The starting design is a nanobody that sits against a mostly helical patch of an unannotated protein from an unclassified Lentimonas.

Target sequence: MSSASTYKTTTAPHRRSTPKPKEFTPTAANIQALREALSLSKAAFAREVGVSPASINNWEKKTGTLNIHPDSLKKLKRLYESKEQ

Starting nanobody: QVKLEESGGGSVQAGGSLRLSCAASGHISGNGSMGWFRQVPGKEREGVARIFLPLGLTWYADSVRDRFTISQDNAKNTVYLQMNSLKLEDTAIYYCTLFNSGSLRSSPKIEVWGQGTQVTVSS

Folding the sequences together gives this model.
């Protein structure tokens, strides 16, 4: 049984709000929101992004737009886009 | 100073649908999130759905996933909860909430609660 915060990729008919949202900006708040919306632990999220759990901890402590390696930023954007559908 | 005004509650037979609305007035931080909690009499309030601004990411409790949809009106500070396939156990007072998620070192706190709107599902 999945936890209350678990969300799976589905083809559910439920309507989403408005057209495609804004491009993902890598701020601490947005990264934390993405992880929470995906219902992933820091360790699981780190694996999806291709970084260590320590990197997730460091990112979520900072202010402003983060300086993230392009490969990791691409994976974050892919996760964000996949959550949208 | 932000105020939340809920509407759309009422009575419906099981299997039916309702749509709740929550209009926020006042200035809202760009990093906030809005959501819905519900409370069955005699029980603790529980989270139902959240939408994270400005990205529009969503979260749902497992008990409502695939039946409820949270959305926002980009032109207005209004959030909706579409509730389909309602069950008797969905009967509760539903509260609109606003979170400020500006600090990552502490759990987000609910900054504002609406007054609540009753949803009653009957067989």
């Amino acid at each position: 049984m999945s936890s209350a915060s678990t969300y799976k990729t589905t083809t559910a008919p439920h309507r989403r709000s408005t057209p495609k949202p804004k491009e993902f900006t890598p701020t601490a708040a947005n990264i934390q929101a993405l992880r929470e919306a995906l219902s992933l632990s820091k360790a699981a999220f780190a694996r999806e992004v291709g970084v260590s759990p320590a990197s997730i901890n460091n990112w979520e402590k900072k202010t402003g737009t983060l300086n993230i390696h392009p490969d990791s930023l691409k994976k974050l954007k892919r996760l964000y886009e996949s959550k949208e559908q | 100073q932000v105020k939340l005004e809920e509407s759309g509650g009422g009575s419906v037979q099981a299997g039916g649908s309702l749509r709740l609305s929550c209009a926020a007035s006042g200035h809202i931080s760009g990093n906030g999130s809005m959501g819905w909690f519900r409370q069955v009499p005699g029980k603790e309030r529980e989270g139902v759905a959240r939408i994270f601004l400005p990205l529009g990411l969503t979260w749902y409790a497992d008990s409502v996933r695939d039946r409820f949809t949270i959305s926002q009106d980009n032109a207005k500070n209004t959030v909706y909860l579409q509730m389909n396939s309602l069950k008797l156990e969905d009967t509760a007072i539903y509260y609109c909430t606003l979170f400020n998620s500006g600090s990552l070192r502490s759990s987000p706190k609910i900054e504002v609660w609406g007054q609540g709107t009753q949803v009653t599902v009957s067989s």

Residues are numbered sequentially along each chain, not by an antibody scheme. The binder leans mainly on its CDR2 loop: F52 rests on the target's A33, L55 and L57 lie against a surface that includes the target's F24, L34 and Y80, and the backbone of T58 hydrogen-bonds to the target's K83. From CDR3, L104 reaches the target's A28, Q32 and E60.

Every structure and every effect on binding here is computed, not measured. Each design is compared with the baseline, the best design up to that point.

True or false: making F52->I and L57->I together strengthens predicted binding? The binder's F52 touches the target's A33, while its L57 nestles among A33, L34, A37, Y80 and K83. False; predicted binding gets weaker, and the model cannot place the variant reliably. Isoleucine is hydrophobic, but it branches next to the backbone and may fit less well. Either substitution could be responsible.

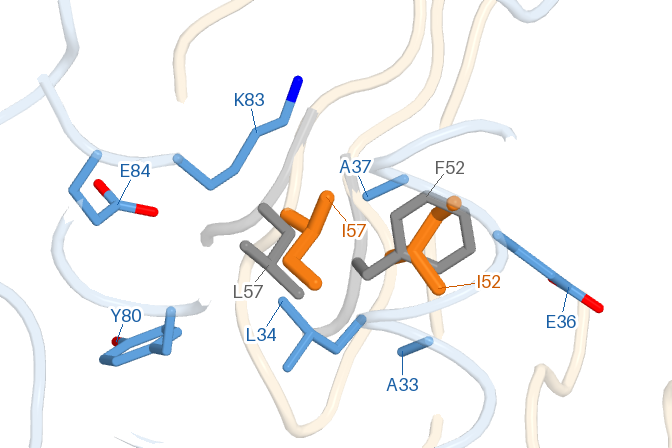
L57->I and F52->I near the target's A33, L34, A37 and Y80, with old side chains in gray, new ones in orange and target residues in blue. The close-ups each come from a single predicted structure, whose polar contacts are dashed; only those that persist from model to model count as bonds in the text.

Which direction does the predicted affinity move with L57->A alone, which trims that same binder leucine to a methyl group? Downward, with no dependable pose. Alanine is probably too short to cover the target's L34, A37 and Y80 as leucine does.

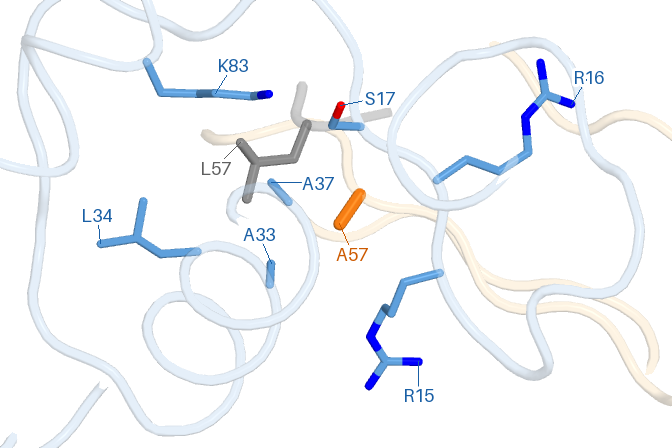
L57->A with the target's A33, L34, A37 and K83.

The binder's P108, in CDR3, has no lasting contact with the target. Is the predicted effect of P108->E enhancing, neutral or detrimental? Enhancing, and this design becomes the baseline. The glutamate makes no lasting contact either, but the pose shifts, and the binder's L104 leaves the target's Q32 and E60. Removing a rigid proline may let the loop settle differently, though the contacts do not explain the gain.

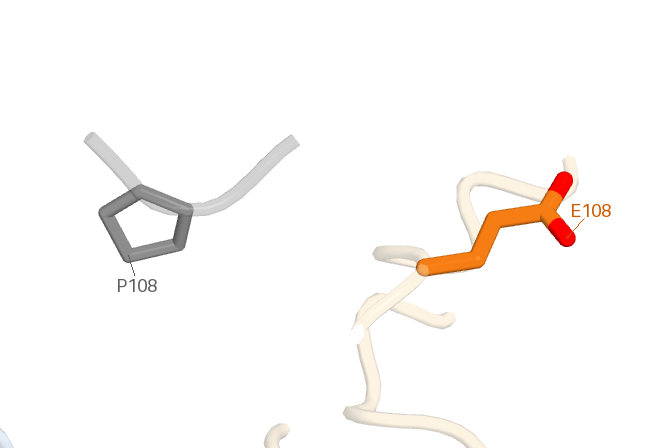
P108->E, with no target residue close enough to draw.

Would one expect R105->L, at another CDR3 position without a regular target contact, to bind less well than the baseline? Yes, much weaker binding is expected, and the pose becomes uncertain. The substitution removes a positive charge and adds a greasy side chain, but no lost arginine contact accounts for the drop.

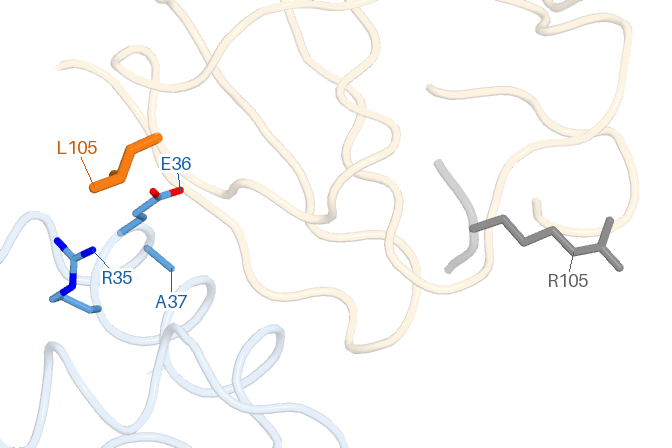
R105->L beside the target's R35, E36 and A37.

In the current baseline, the binder's N31 in CDR1 rests against the target's A29. True or false: N31->F improves predicted binding? False; it weakens, and no trustworthy pose emerges. A phenyl ring may be a poor fit where a compact, polar amide sat.

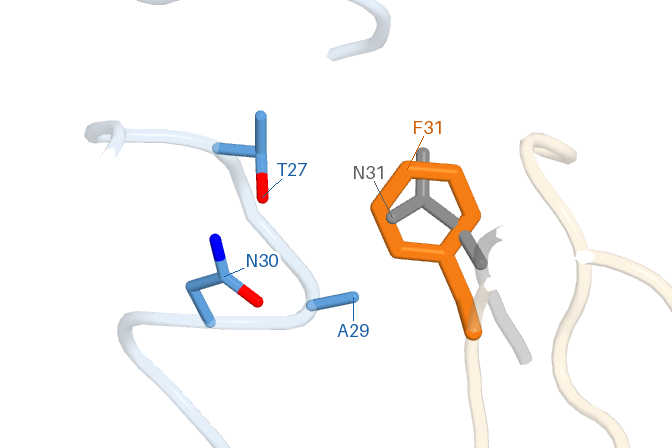
N31->F with the target's T27, A29 and N30.

Which way does the modelled affinity go with N31->G, which removes the side chain touching the target's A29? Sharply downward, again without a reliable pose. Glycine offers nothing to pack with and may loosen the loop. Since both a larger and a smaller residue fare worse, asparagine's size and polarity seem to suit this spot.

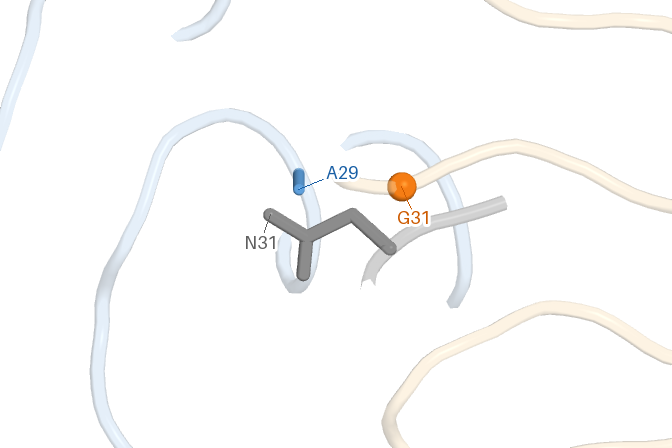
N31->G next to the target's A29.

The binder's F52 now lies on the target's A33, E36 and A37, and its L55 on F24, N30 and Y80. Is pairing F52->M with L55->I predicted to be enhancing, neutral or detrimental? Strongly detrimental, and the model loses track of the pose. Both replacements are hydrophobic, which suggests that shape matters too, but the loss cannot be assigned to either one.

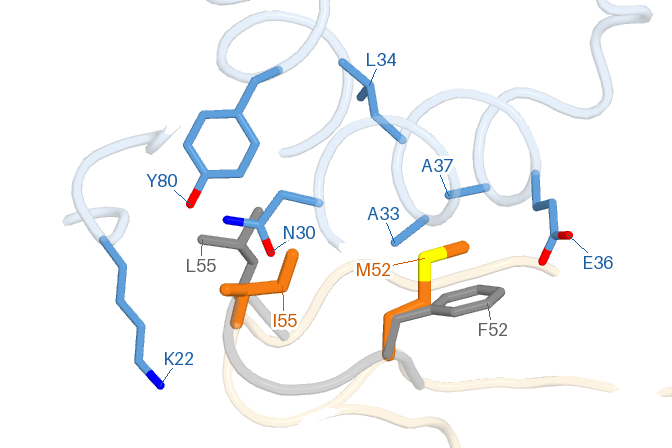
L55->I and F52->M with the target's N30, A33, A37 and Y80.

Should we anticipate weaker binding from F52->W, which enlarges the binder's ring over the target's A33, E36 and A37? Yes, far weaker binding is predicted, with no convincing placement. Tryptophan's double ring may be too broad to lie against this helix.

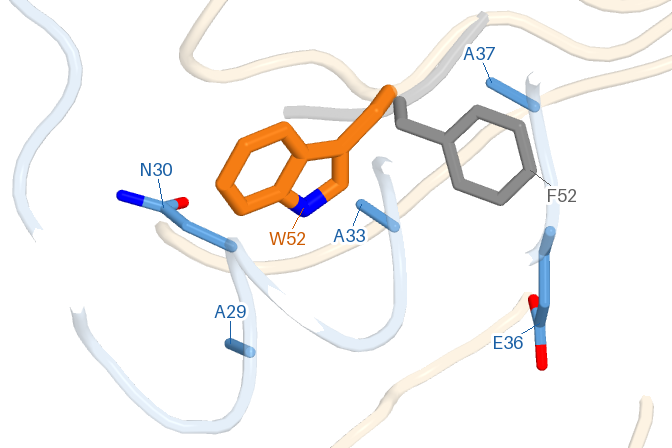
F52->W with the target's A29, N30, A33, E36 and A37.

True or false: F52->Y together with R105->L strengthens predicted binding? In the baseline, the binder's F52 still touches the target's A33, E36 and A37, and its R105 has no stable partner. True, predicted binding improves, and both substitutions enter the baseline.

The pose shifts. The binder's Y52 lies on the target's A29, N30 and A33 and hydrogen-bonds to N30, while its L105 settles against E36. The binder's P54 loses a backbone hydrogen bond to the target's K22, but the binder's K76 also stops sitting near that like-charged lysine. Tyrosine keeps a single ring and adds a hydroxyl, a plausible match for small alanines beside a polar asparagine. R105->L fared badly alone, so its effect seems to depend on context. F52->Y is never tested alone, so the credit belongs to the pair.

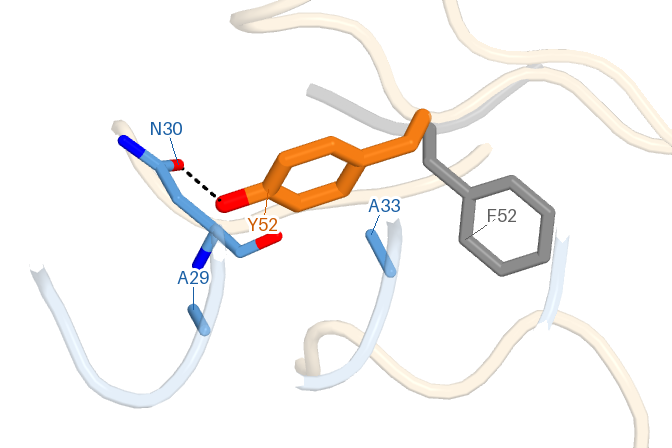
F52->Y with the target's A29, N30 and A33.

Where does the computed affinity head with I110->V, at a CDR3 residue that keeps no steady hold on the target? Upward, so the valine is carried forward. It has no persistent contact either. The smaller side chain might sit more comfortably within the binder, but the interface offers no explanation.

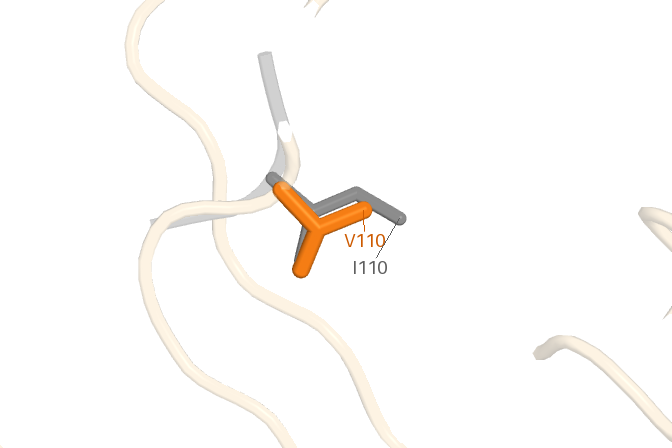
I110->V, with no target residue near enough to show.

The binder's L55 lies against the target's F24, N30 and Y80, and its backbone now hydrogen-bonds to Y80. How should we classify the predicted effect of L55->Q: enhancing, neutral or detrimental? Detrimental, by a wide margin, and the pose is no longer well defined. Glutamine is similar in size, but its polar amide is probably a poor substitute for leucine against aromatic rings.

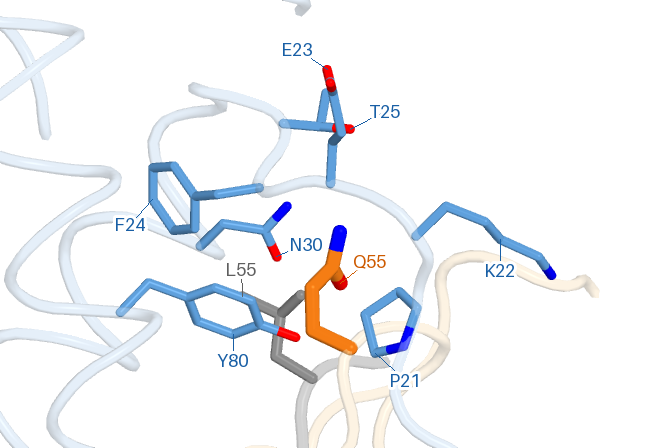
L55->Q among the target's K22, F24, N30 and Y80.

Would one expect F99->S, which replaces a CDR3 ring that has no consistent target contact, to bind less well than the baseline? No; much better binding is predicted, and this becomes the new baseline. The serine has no consistent contact either, but things change elsewhere. The binder's L104 gains packing against the target's E36, while hydrogen bonds from the binder's S103 to E36 and from its L53 backbone to K22 disappear. Removing a bulky residue at the base of CDR3 may let the loop lie better along the helix, though these changes alone hardly explain so large a gain.

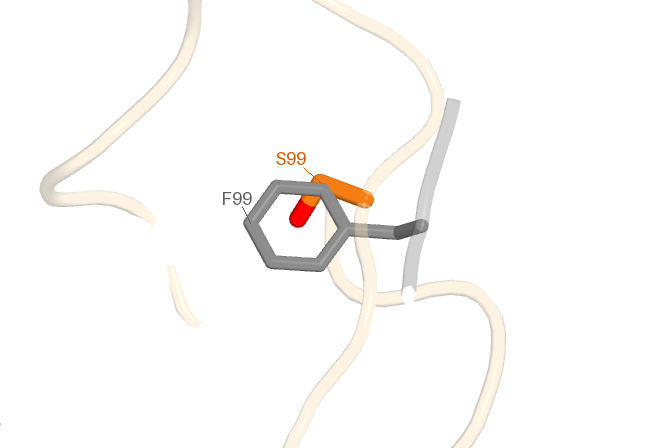
F99->S, with no target residue within drawing range.

True or false: Y52->I with L57->K tightens predicted binding? The binder's Y52 covers the target's A29, N30 and A33 and hydrogen-bonds to N30, and its L57 sits among A33, L34, A37, Y80 and K83. False; predicted binding falls steeply, with no credible pose. Isoleucine cannot make a side-chain hydrogen bond, and lysine brings a positive charge to a mostly nonpolar site beside the target's K83. Either could hurt, and this design does not separate them.

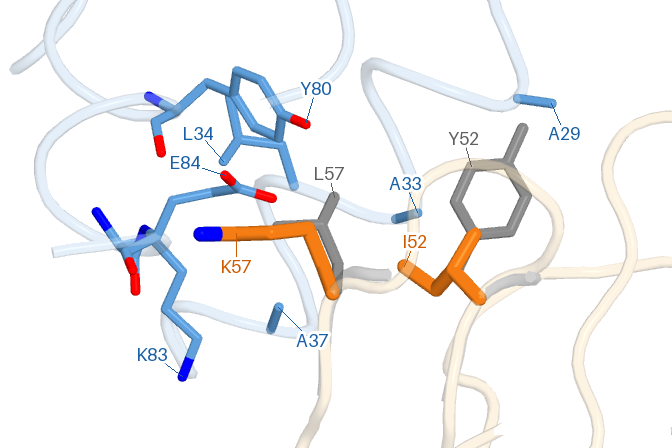
L57->K and Y52->I with the target's A29, A33, L34, Y80 and K83.

In which direction does L55->P move the predicted affinity, given the binder leucine's packing on the target's F24, N30 and Y80 and its backbone bond to Y80? Far downward, and the binder's placement is uncertain. Proline has less reach and constrains the backbone, which may distort CDR2. As with glutamine, the simplest reading is that leucine's nonpolar packing is missed.

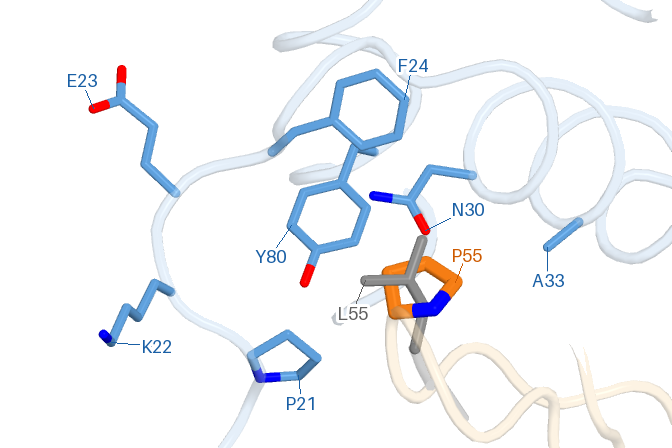
L55->P with the target's F24, N30, A33 and Y80.

Is L57->V combined with L105->W predicted to be enhancing, neutral or detrimental? The binder's L57 still occupies its site by the target's L34 and Y80, and its L105 meets E36 through both packing and a backbone hydrogen bond. Very detrimental, leaving no pose to trust. Valine may be too short, as alanine seemed to be, and tryptophan may be too large, but their effects cannot be untangled.

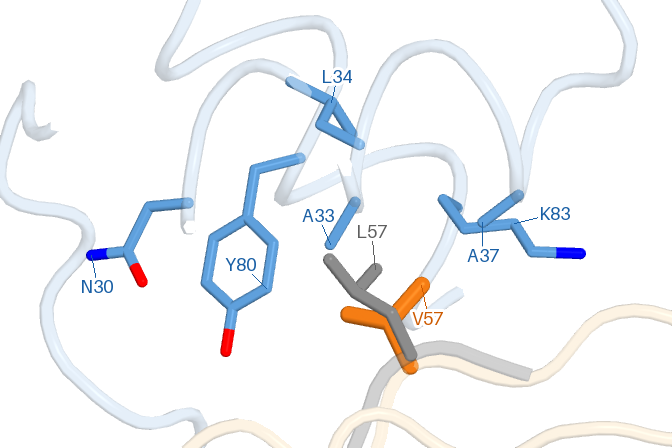
L57->V with the target's A33, L34, A37, Y80 and K83.

The binder's G102 only grazes the target's A29, Q32, A33 and E36. Would one anticipate weaker binding from G102->Y? Yes, much weaker binding is predicted. The tyrosine merely brushes Q32, A33 and E36, and the backbone hydrogen bond from the binder's L105 to E36 is lost. Glycine's small size or flexibility probably helps CDR3 lie close to the helix.

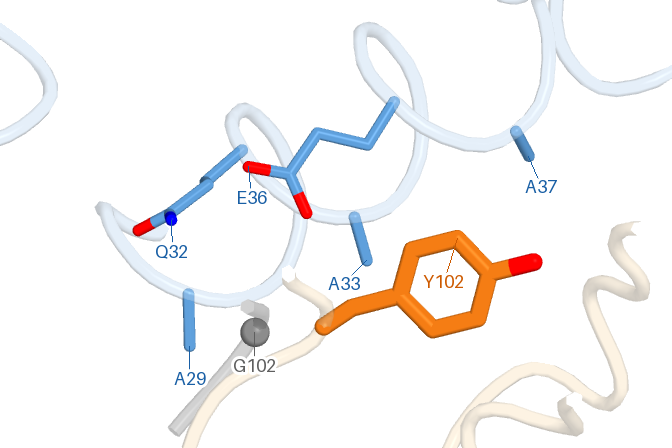
G102->Y beside the target's A29, Q32, A33, E36 and A37.

The best design overall carries F52->Y, F99->S, R105->L, P108->E and I110->V. It is predicted to bind far better than the starting nanobody, and its interface is modelled with confidence.

Final nanobody: QVKLEESGGGSVQAGGSLRLSCAASGHISGNGSMGWFRQVPGKEREGVARIYLPLGLTWYADSVRDRFTISQDNAKNTVYLQMNSLKLEDTAIYYCTLSNSGSLLSSEKVEVWGQGTQVTVSS

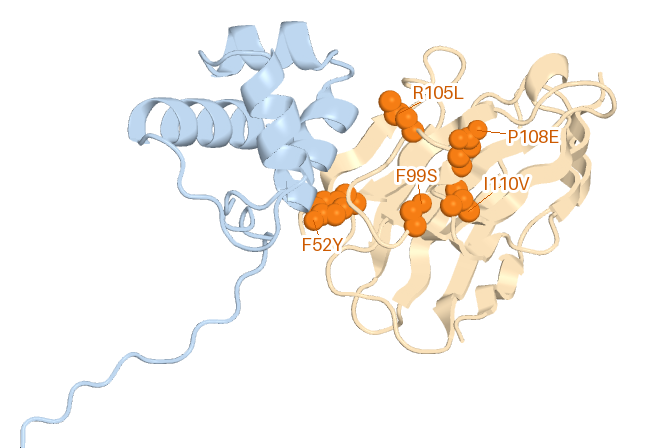
The final complex, with the target in pale blue, the binder in pale orange and side chains that differ from the start as orange spheres.

So what does this target want? The predictions favor a binder whose CDR2 presents leucines: L55 against the target's F24, N30 and Y80, and L57 against A33, L34, A37, Y80 and K83. Backbone hydrogen bonds from the binder's L55 to Y80 and from its T58 to K83 accompany that packing. At binder position 52 they favor tyrosine, introduced together with L105, lying over the target's A29 and A33 and hydrogen-bonding to N30. The binder's N31 is best kept beside A29.

In CDR3, the favored arrangement has L104 and L105 packing on the target's E36 and bonding to it through their backbones, with glycine retained at 102. The binder's S99, E108 and V110 are each predicted to help without steady target contact, so residues outside the interface deserve attention too.

The predictions argue against glutamine or proline at binder position 55, alanine at 57, tryptophan at 52, phenylalanine or glycine at 31, and tyrosine at 102. Every design that replaces L55 or L57 fares worse, although the isoleucine, valine and lysine replacements there appear only in pairs.